The site on this target, a GAF domain-containing protein from Rudanella, mixes oily side chains with charged and polar ones across helices and loops. A binder must therefore bury hydrophobic surface without stranding nearby groups that need water or a hydrogen-bonding partner. Structures and binding effects alike are computed here, and however credible they seem, none has been measured.

Target sequence: MSQPPSDTAHQLQQIVTDVGQRLNADRCFLHIRKPEQGLGRIAYCWRRNDSIPDAIRAEWEEDARTLPDIDPLFRAALLAQPSVYVDDVETAPATVLNREFEAQTFGHRALVHAHVVEGDTLWGILQPCMFGQPRHWTETDRAYINSQLPRLLALLKKEWKREKEEGPKQAGSE

Starting binder, an 81-residue minibinder: GEEELKAKEKALEEELAALQYIYAALKARYDRLKAMYDGGDKDVLRQIKETAAAMAHVTHLMFPVNYKLFIVNYKLMKLAQ

Here is the predicted structure of the unmutated complex.
Amino acid sequence: MSQPPSDTAHQLQQIVTDVGQRLNADRCFLHIRKPEQGLGRIAYCWRRNDSIPDAIRAEWEEDARTLPDIDPLFRAALLAQPSVYVDDVETAPATVLNREFEAQTFGHRALVHAHVVEGDTLWGILQPCMFGQPRHWTETDRAYINSQLPRLLALLKKEWKREKEEGPKQAGSE
Amino acid sequence: GEEELKAKEKALEEELAALQYIYAALKARYDRLKAMYDGGDKDVLRQIKETAAAMAHVTHLMFPVNYKLFIVNYKLMKLAQ
């Protein structure tokens, strides 16, 4: 399906797929960012099957402007706080996530909000999830996810550098 | 500006309402088929599955609309402060 994606883009998708499969998740996606521009979008997604919605969004959005005030998960990520593990959205405190937002916009029952950070800069969010039932994210799950974050960081920085050398994208549609 | 946000909100609410209407029709069909199945008409199982899949698809269409509504509603709330 992909038009001539970079080698880096193929590697990013492969990691997302491997994480989803290794965790036996229902979906796994990667929200990527252009930190200097305050832009982000979900750009890579793996699904267990076609009945699960694809999370990819084509448009870049100003993800730091409004979303952190609506979604505590995204606020934690943008502040470069530790990754968040949510075994059950239905029991998670409001300080951790906005249940109404989550239910109406993603529909997850369990999720990991894994922060791809360097210093104070958020480069991406890796998000494996479950629909329908809660899931305990074990220490083995967490260790595996954490082992992948440096790989994602390196690839996201490489992709950003490549895009800067080719020039910034044209202004988005209004 | 505030007028652009209100226009966007209205358009999104209309889109959501249309999707909710379609969903309600599918749910009514699903409930009728399920009652037939439970009453012994096992030949409708394929139709039940097809209807459930259509309901899931409409739900998936509502997700990005709801996302945009959350953003627009928050922005309008902040302008009113």

The binder presents its second helix to the site. Its His60 rests on target Pro53, while its Phe63, Asn66, Tyr67 and Phe70 line the target's helical stretch from Glu100 to Phe106, with Tyr67 also reaching target Glu61. Binder Ile71 and Tyr74 meet the target helix bearing Thr66. Every substitution below is in the binder's second helix, and each mutant is compared with the reference, the best design up to that point.

If the starting binder undergoes P64I, its complex with the target is predicted to form far less readily. Binder Pro64 has no stable contact with the target, and the Ile64 mutant cannot be placed with confidence. Isoleucine normally suits a helix better than proline does, and the contacts do not explain the loss.

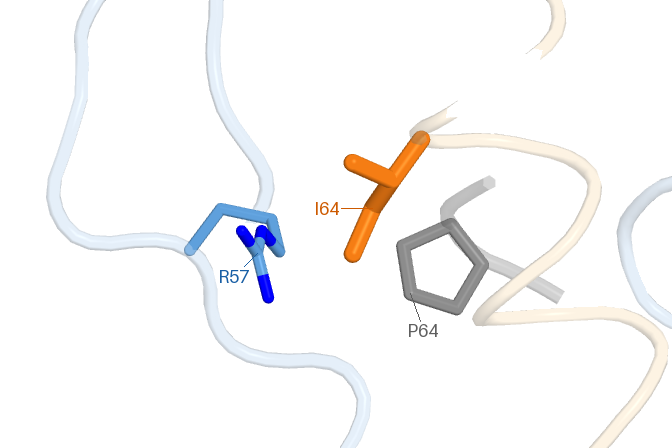
P64I near target Arg57, with the old side chain in gray, the new one in orange and target residues in blue. These views use one predicted model apiece and draw its polar contacts as dashes; the discussion ignores those that don't recur across predictions.

The F63L mutant roughly matches the reference in predicted binding. Binder Phe63 lies against target Gln104, Thr105 and Phe106, whereas leucine keeps the latter pair and exchanges Gln104 for Arg57. The binder shifts, gaining contacts around target Ser51 and Asp54 but losing the hydrogen bond from its Tyr67 to target Glu61. These changes may offset one another, and Phe63 is retained.

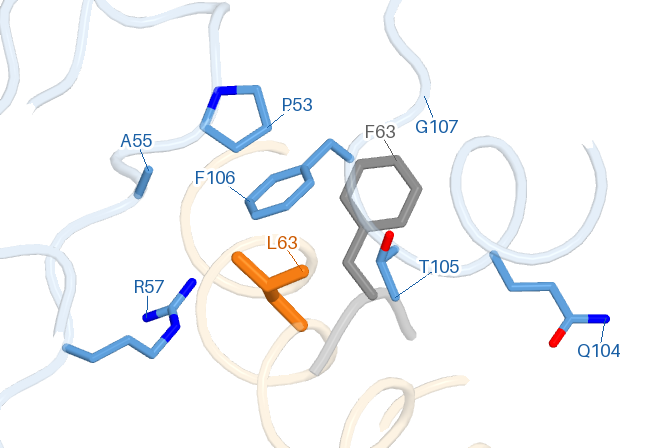
F63L with target Pro53, Arg57 and Gln104 to Gly107.

Once F70R is introduced, the design becomes a much weaker binder in the prediction. Binder Phe70 sits against target Glu100, Phe101, Gln104 and Thr105, and with arginine no reliable binding mode emerges. A flexible cation probably cannot replace the flat, nonpolar ring, even with a glutamate nearby.

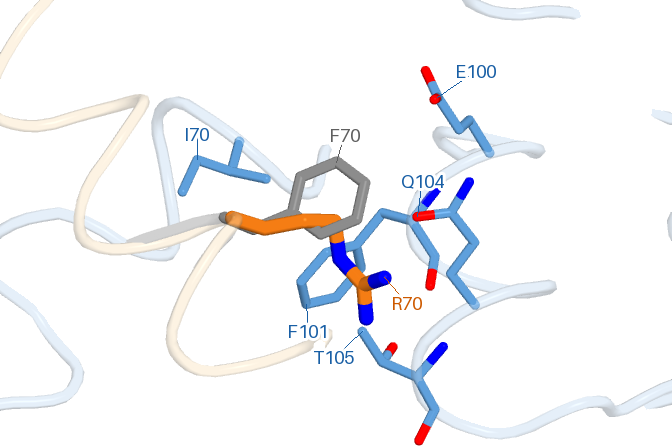
F70R laid onto the earlier design's pose, with target Ile70, Glu100, Phe101, Gln104 and Thr105.

With K75Y, predicted binding gets far better. Binder Lys75 only grazes target Thr66, while tyrosine packs against both Thr66 and Arg65. The ring likely gives the arginine a broad surface to lie on, and the substitution also removes a positive charge from its vicinity. This mutant becomes the reference, and in it binder Phe63 also reaches target Pro53 and Gly107.

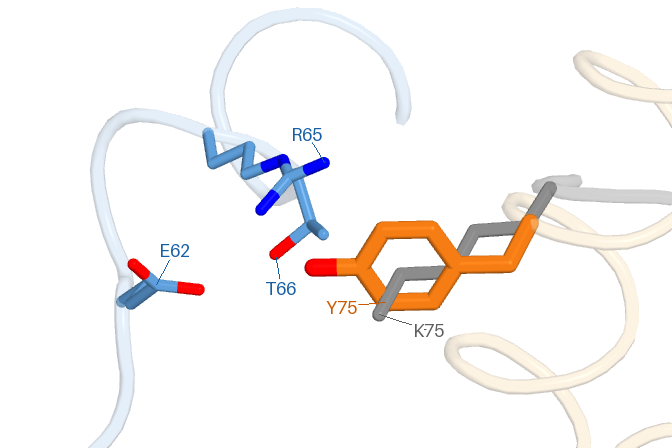
K75Y with target Glu62, Arg65 and Thr66.

Given F63H, the expected binding is diminished. Histidine keeps the contacts with target Gln104, Thr105 and Phe106 and adds a hydrogen bond to the Phe106 backbone, but it loses Pro53 and Gly107. The new bond apparently does not compensate for a smaller, more polar ring.

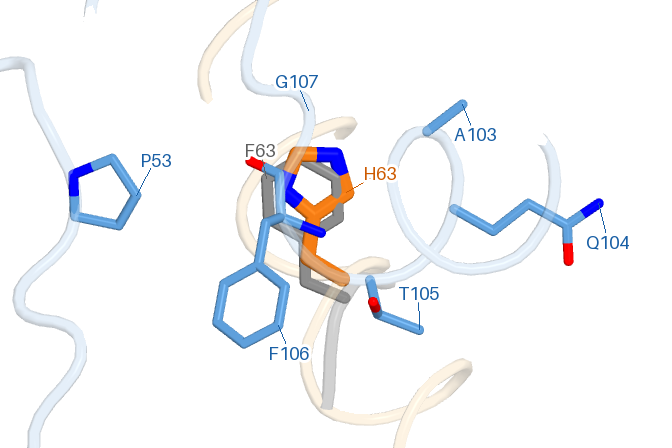
F63H with target Pro53 and Ala103 to Gly107.

If the reference undergoes Y75E, the complex is predicted to form less readily. Glutamate hydrogen-bonds to target Thr66 but gives up the packing on Arg65, and no salt bridge takes its place. Binder Tyr74 also loses its hydrogen bond to target Asp69. This suggests that covering Arg65 matters more than offering it an opposite charge.

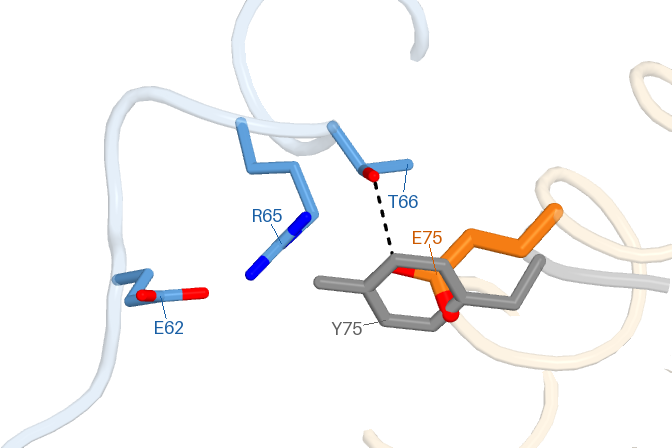
Y75E with target Glu62, Arg65 and Thr66.

The F70A mutant falls far short of the reference in computed binding, and no dependable placement is found for it. A methyl group cannot span the surface that binder Phe70 covers from target Glu100 to Thr105. Since alanine is uncharged and favors helices, the lost ring is the likely cause.

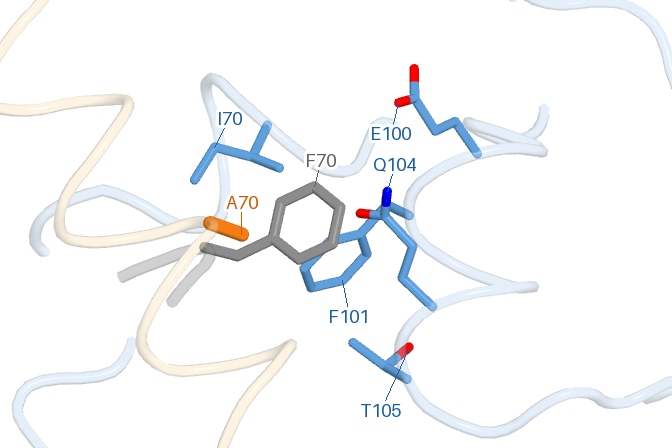
F70A with target Ile70, Glu100, Phe101, Gln104 and Thr105.

Once I71T is introduced, predicted binding becomes much weaker. Threonine touches target Thr66 just as isoleucine does, so the direct contacts do little to explain the size of the effect. Elsewhere, binder Phe63 loses target Pro53 and Gly107, while binder Ala56, Thr59 and His60 gain contacts along the loop from target Ser51 to Asp54. The smaller, more polar side chain may seat the helix less well.

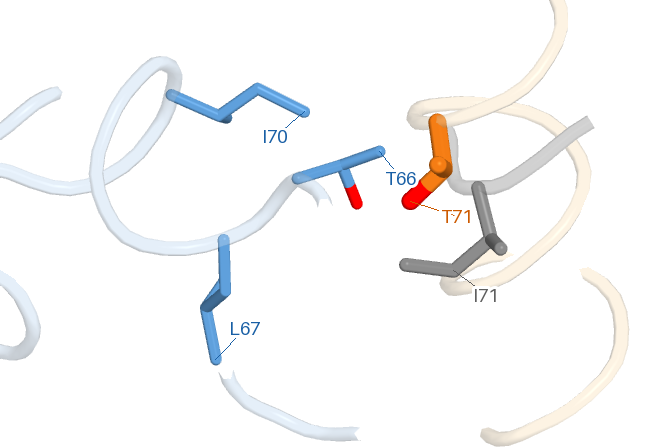
I71T with target Thr66, Leu67 and Ile70.

With Y75H, modelled binding gets worse. Histidine stays against target Thr66 but no longer reaches Arg65, the same contact that lysine and glutamate lack. Aromatic character alone seems insufficient at this position, and the larger tyrosine ring stays.

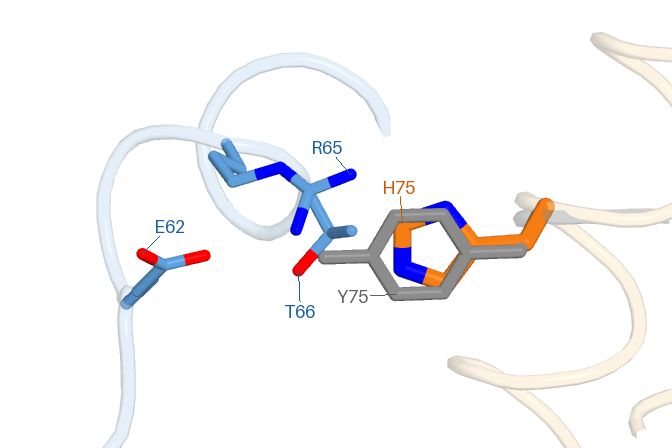
Y75H with target Glu62, Arg65 and Thr66.

Given F70L, the expected binding is greatly diminished. The binder's position on the target becomes uncertain, so no new contacts can be assigned. Leucine preserves hydrophobicity, which suggests that the patch around target Phe101 also calls for the size or flatness of phenylalanine.

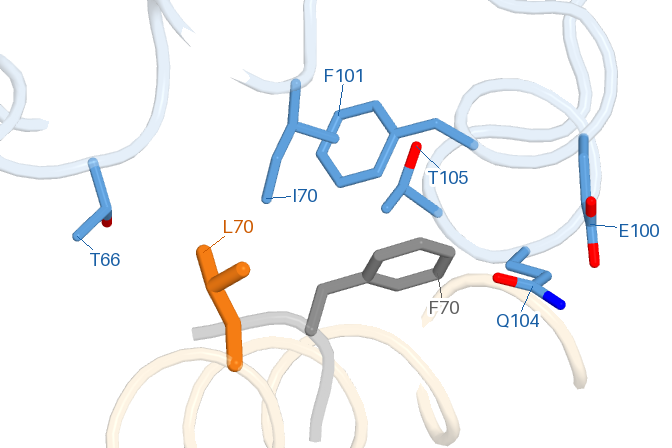
F70L with target Thr66, Ile70, Glu100, Phe101, Gln104 and Thr105.

If the reference undergoes F70M, the complex is predicted to form far less readily. Methionine is long, nonpolar and adaptable, yet it too yields no trustworthy binding mode. Together with arginine, alanine and leucine, it points to a need for a rigid aromatic face against target Phe101 and its neighbors.

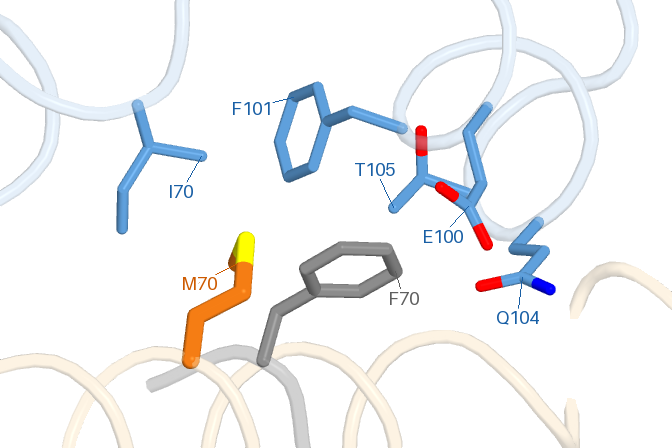
F70M with target Ile70, Glu100, Phe101, Gln104 and Thr105.

The F63Y mutant stands about level with the reference in predicted binding. Tyrosine reproduces the packing of phenylalanine on target Pro53 and Gln104 through Gly107, and its hydroxyl finds no hydrogen-bonding partner on the target. The shared ring appears to do the work, and the reference keeps Phe63.

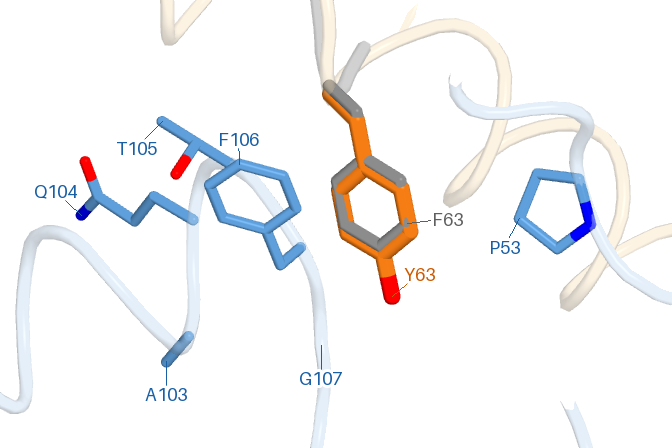
F63Y with target Pro53 and Ala103 to Gly107.

Once N66S is introduced, the design is expected to bind more weakly. Like asparagine, serine touches target Gln104 and hydrogen-bonds to its backbone. The differences lie elsewhere: binder Ala53 and Ala56 gain contacts with the loop from target Asp50 to Ile52, while binder His60 loses target Pro53 and binder Phe63 loses Pro53 and Gly107. The shorter side chain may preserve the bond at the cost of a poorer fit nearby.

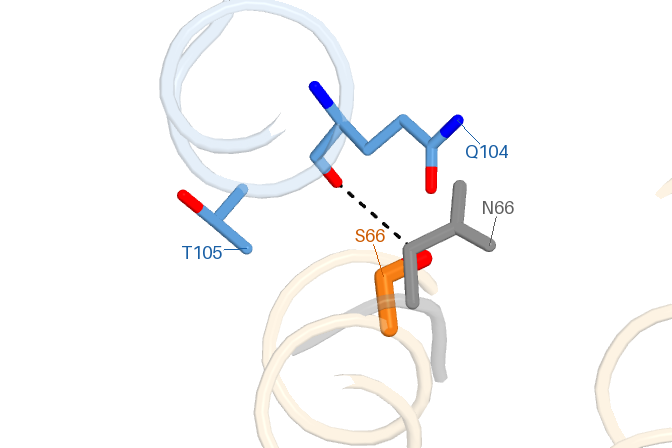
N66S with target Gln104 and Thr105.

With Y67L, predicted binding gets worse. Binder Tyr67 spans target Arg57, Glu61, Leu67, Phe101 and Thr105 and hydrogen-bonds to Glu61, whereas leucine retains only Phe101. Binder Tyr75 also loses target Arg65. Leucine is probably too short to bridge this region, and it has no polar tip to offer the glutamate.

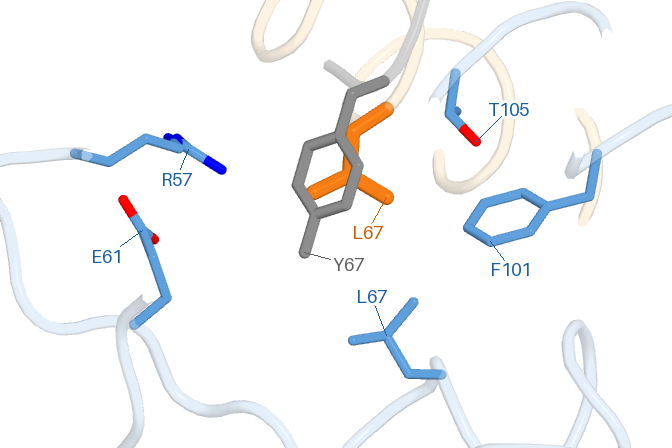
Y67L with target Arg57, Glu61, Leu67, Phe101 and Thr105.

Given M62H, the expected binding is sharply diminished. Binder Met62 merely brushes target Gln104, and histidine makes no lasting contact, so the interface does not account for so large a change. An effect on the binder's own packing or helix stability is possible but unproven.

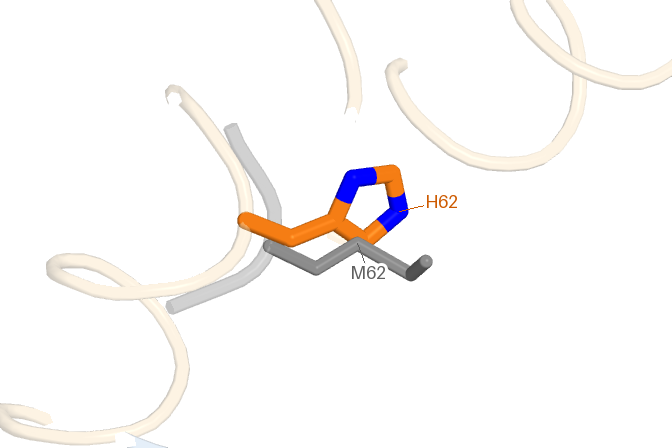
M62H, with no target residue close enough to be drawn.

If the reference undergoes Y67K, the complex is predicted to form about as readily. Lysine makes a salt bridge with target Glu61 and lays its hydrocarbon chain against target Leu67, Phe101 and Thr105, though it misses Arg57. Lysine and tyrosine both combine a long nonpolar body with a polar end, which may be why they perform alike where leucine falls behind. With no clear gain, Tyr67 is kept.

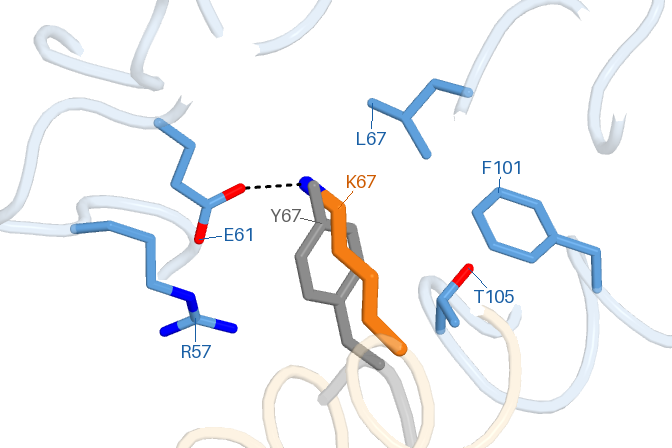
Y67K with target Arg57, Glu61, Leu67, Phe101 and Thr105.

The F63S mutant underperforms the reference in computed binding. Of the broad patch covered by phenylalanine, serine keeps only target Thr105, hydrogen-bonding to its backbone. The binder moves, picking up contacts with target Phe131 and Gly132 while its Tyr67 lets go of target Glu61 and Leu67. As with histidine, a backbone hydrogen bond seems a poor exchange for nonpolar bulk.

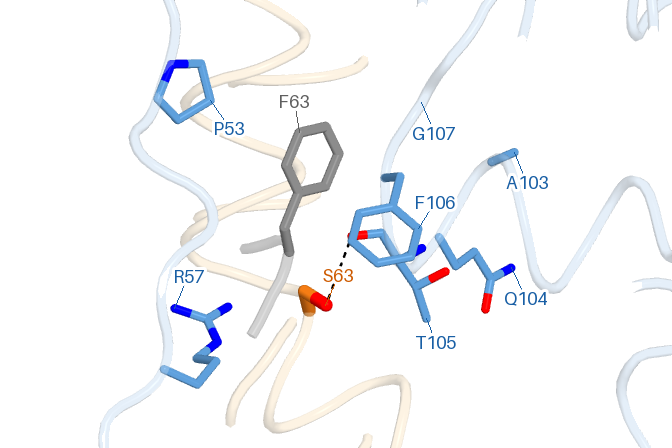
F63S with target Pro53, Arg57 and Ala103 to Gly107.

Once P64I is introduced into the reference carrying Tyr75, the design becomes a tighter binder in the prediction. Isoleucine packs against target Arg57, where proline has no stable contact. Binder Ala53 gains target Asp50, binder Ala56 gains Ser51 and Ile52, and binder His60 leaves Pro53. Similar loop contacts arise with N66S, so they are unlikely to explain the gain alone, and the Arg57 contact or a more regular helix may contribute. The same substitution fares far worse in the starting binder, which differs only at position 75. One interpretation is that Tyr75 anchors the helix well enough for the change to pay off. This mutant becomes the reference.

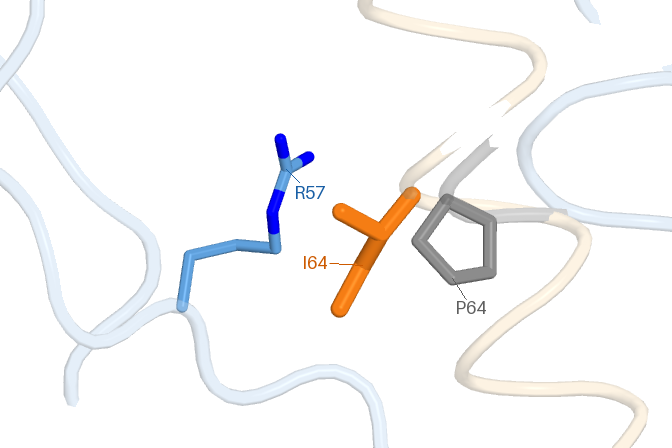
P64I in the binder carrying Tyr75, with target Arg57.

The best design overall is P64I+K75Y. It is predicted to bind far better than the starting binder, and its interface is modelled with confidence.

Final binder: GEEELKAKEKALEEELAALQYIYAALKARYDRLKAMYDGGDKDVLRQIKETAAAMAHVTHLMFIVNYKLFIVNYYLMKLAQ

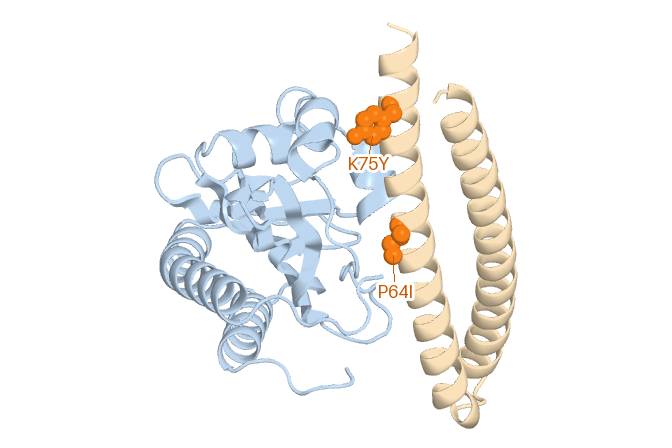
The whole final complex, with the target in pale blue, the binder in pale orange and the side chains that differ from the start as orange spheres.

For this target, the predictions favor a helix that presents a row of large, mostly aromatic side chains. Binder position 70 is the most demanding, with only phenylalanine, among the residues tried, holding the patch around target Phe101. Position 63 needs nonpolar bulk near target Phe106, supplied by phenylalanine or tyrosine, or by leucine in the starting binder. Position 67 favors a long side chain with a polar end, tyrosine or lysine, that reaches both target Phe101 and Glu61, although the tyrosine's hydrogen bond to Glu61 is not seen in the final design. Position 75 favors tyrosine against target Arg65 and Thr66, and with it in place, isoleucine at position 64 adds packing on target Arg57.

The predictions also favor keeping binder Asn66 at the target Gln104 backbone, binder Ile71 beside target Thr66, and binder Met62 despite its marginal contact. Binder Tyr74, which hydrogen-bonds to target Asp69, belongs to the interface but is untested. They argue against shrinking the large side chains, trading their packing for an isolated hydrogen bond, or assuming that a substitution behaves the same way in every background.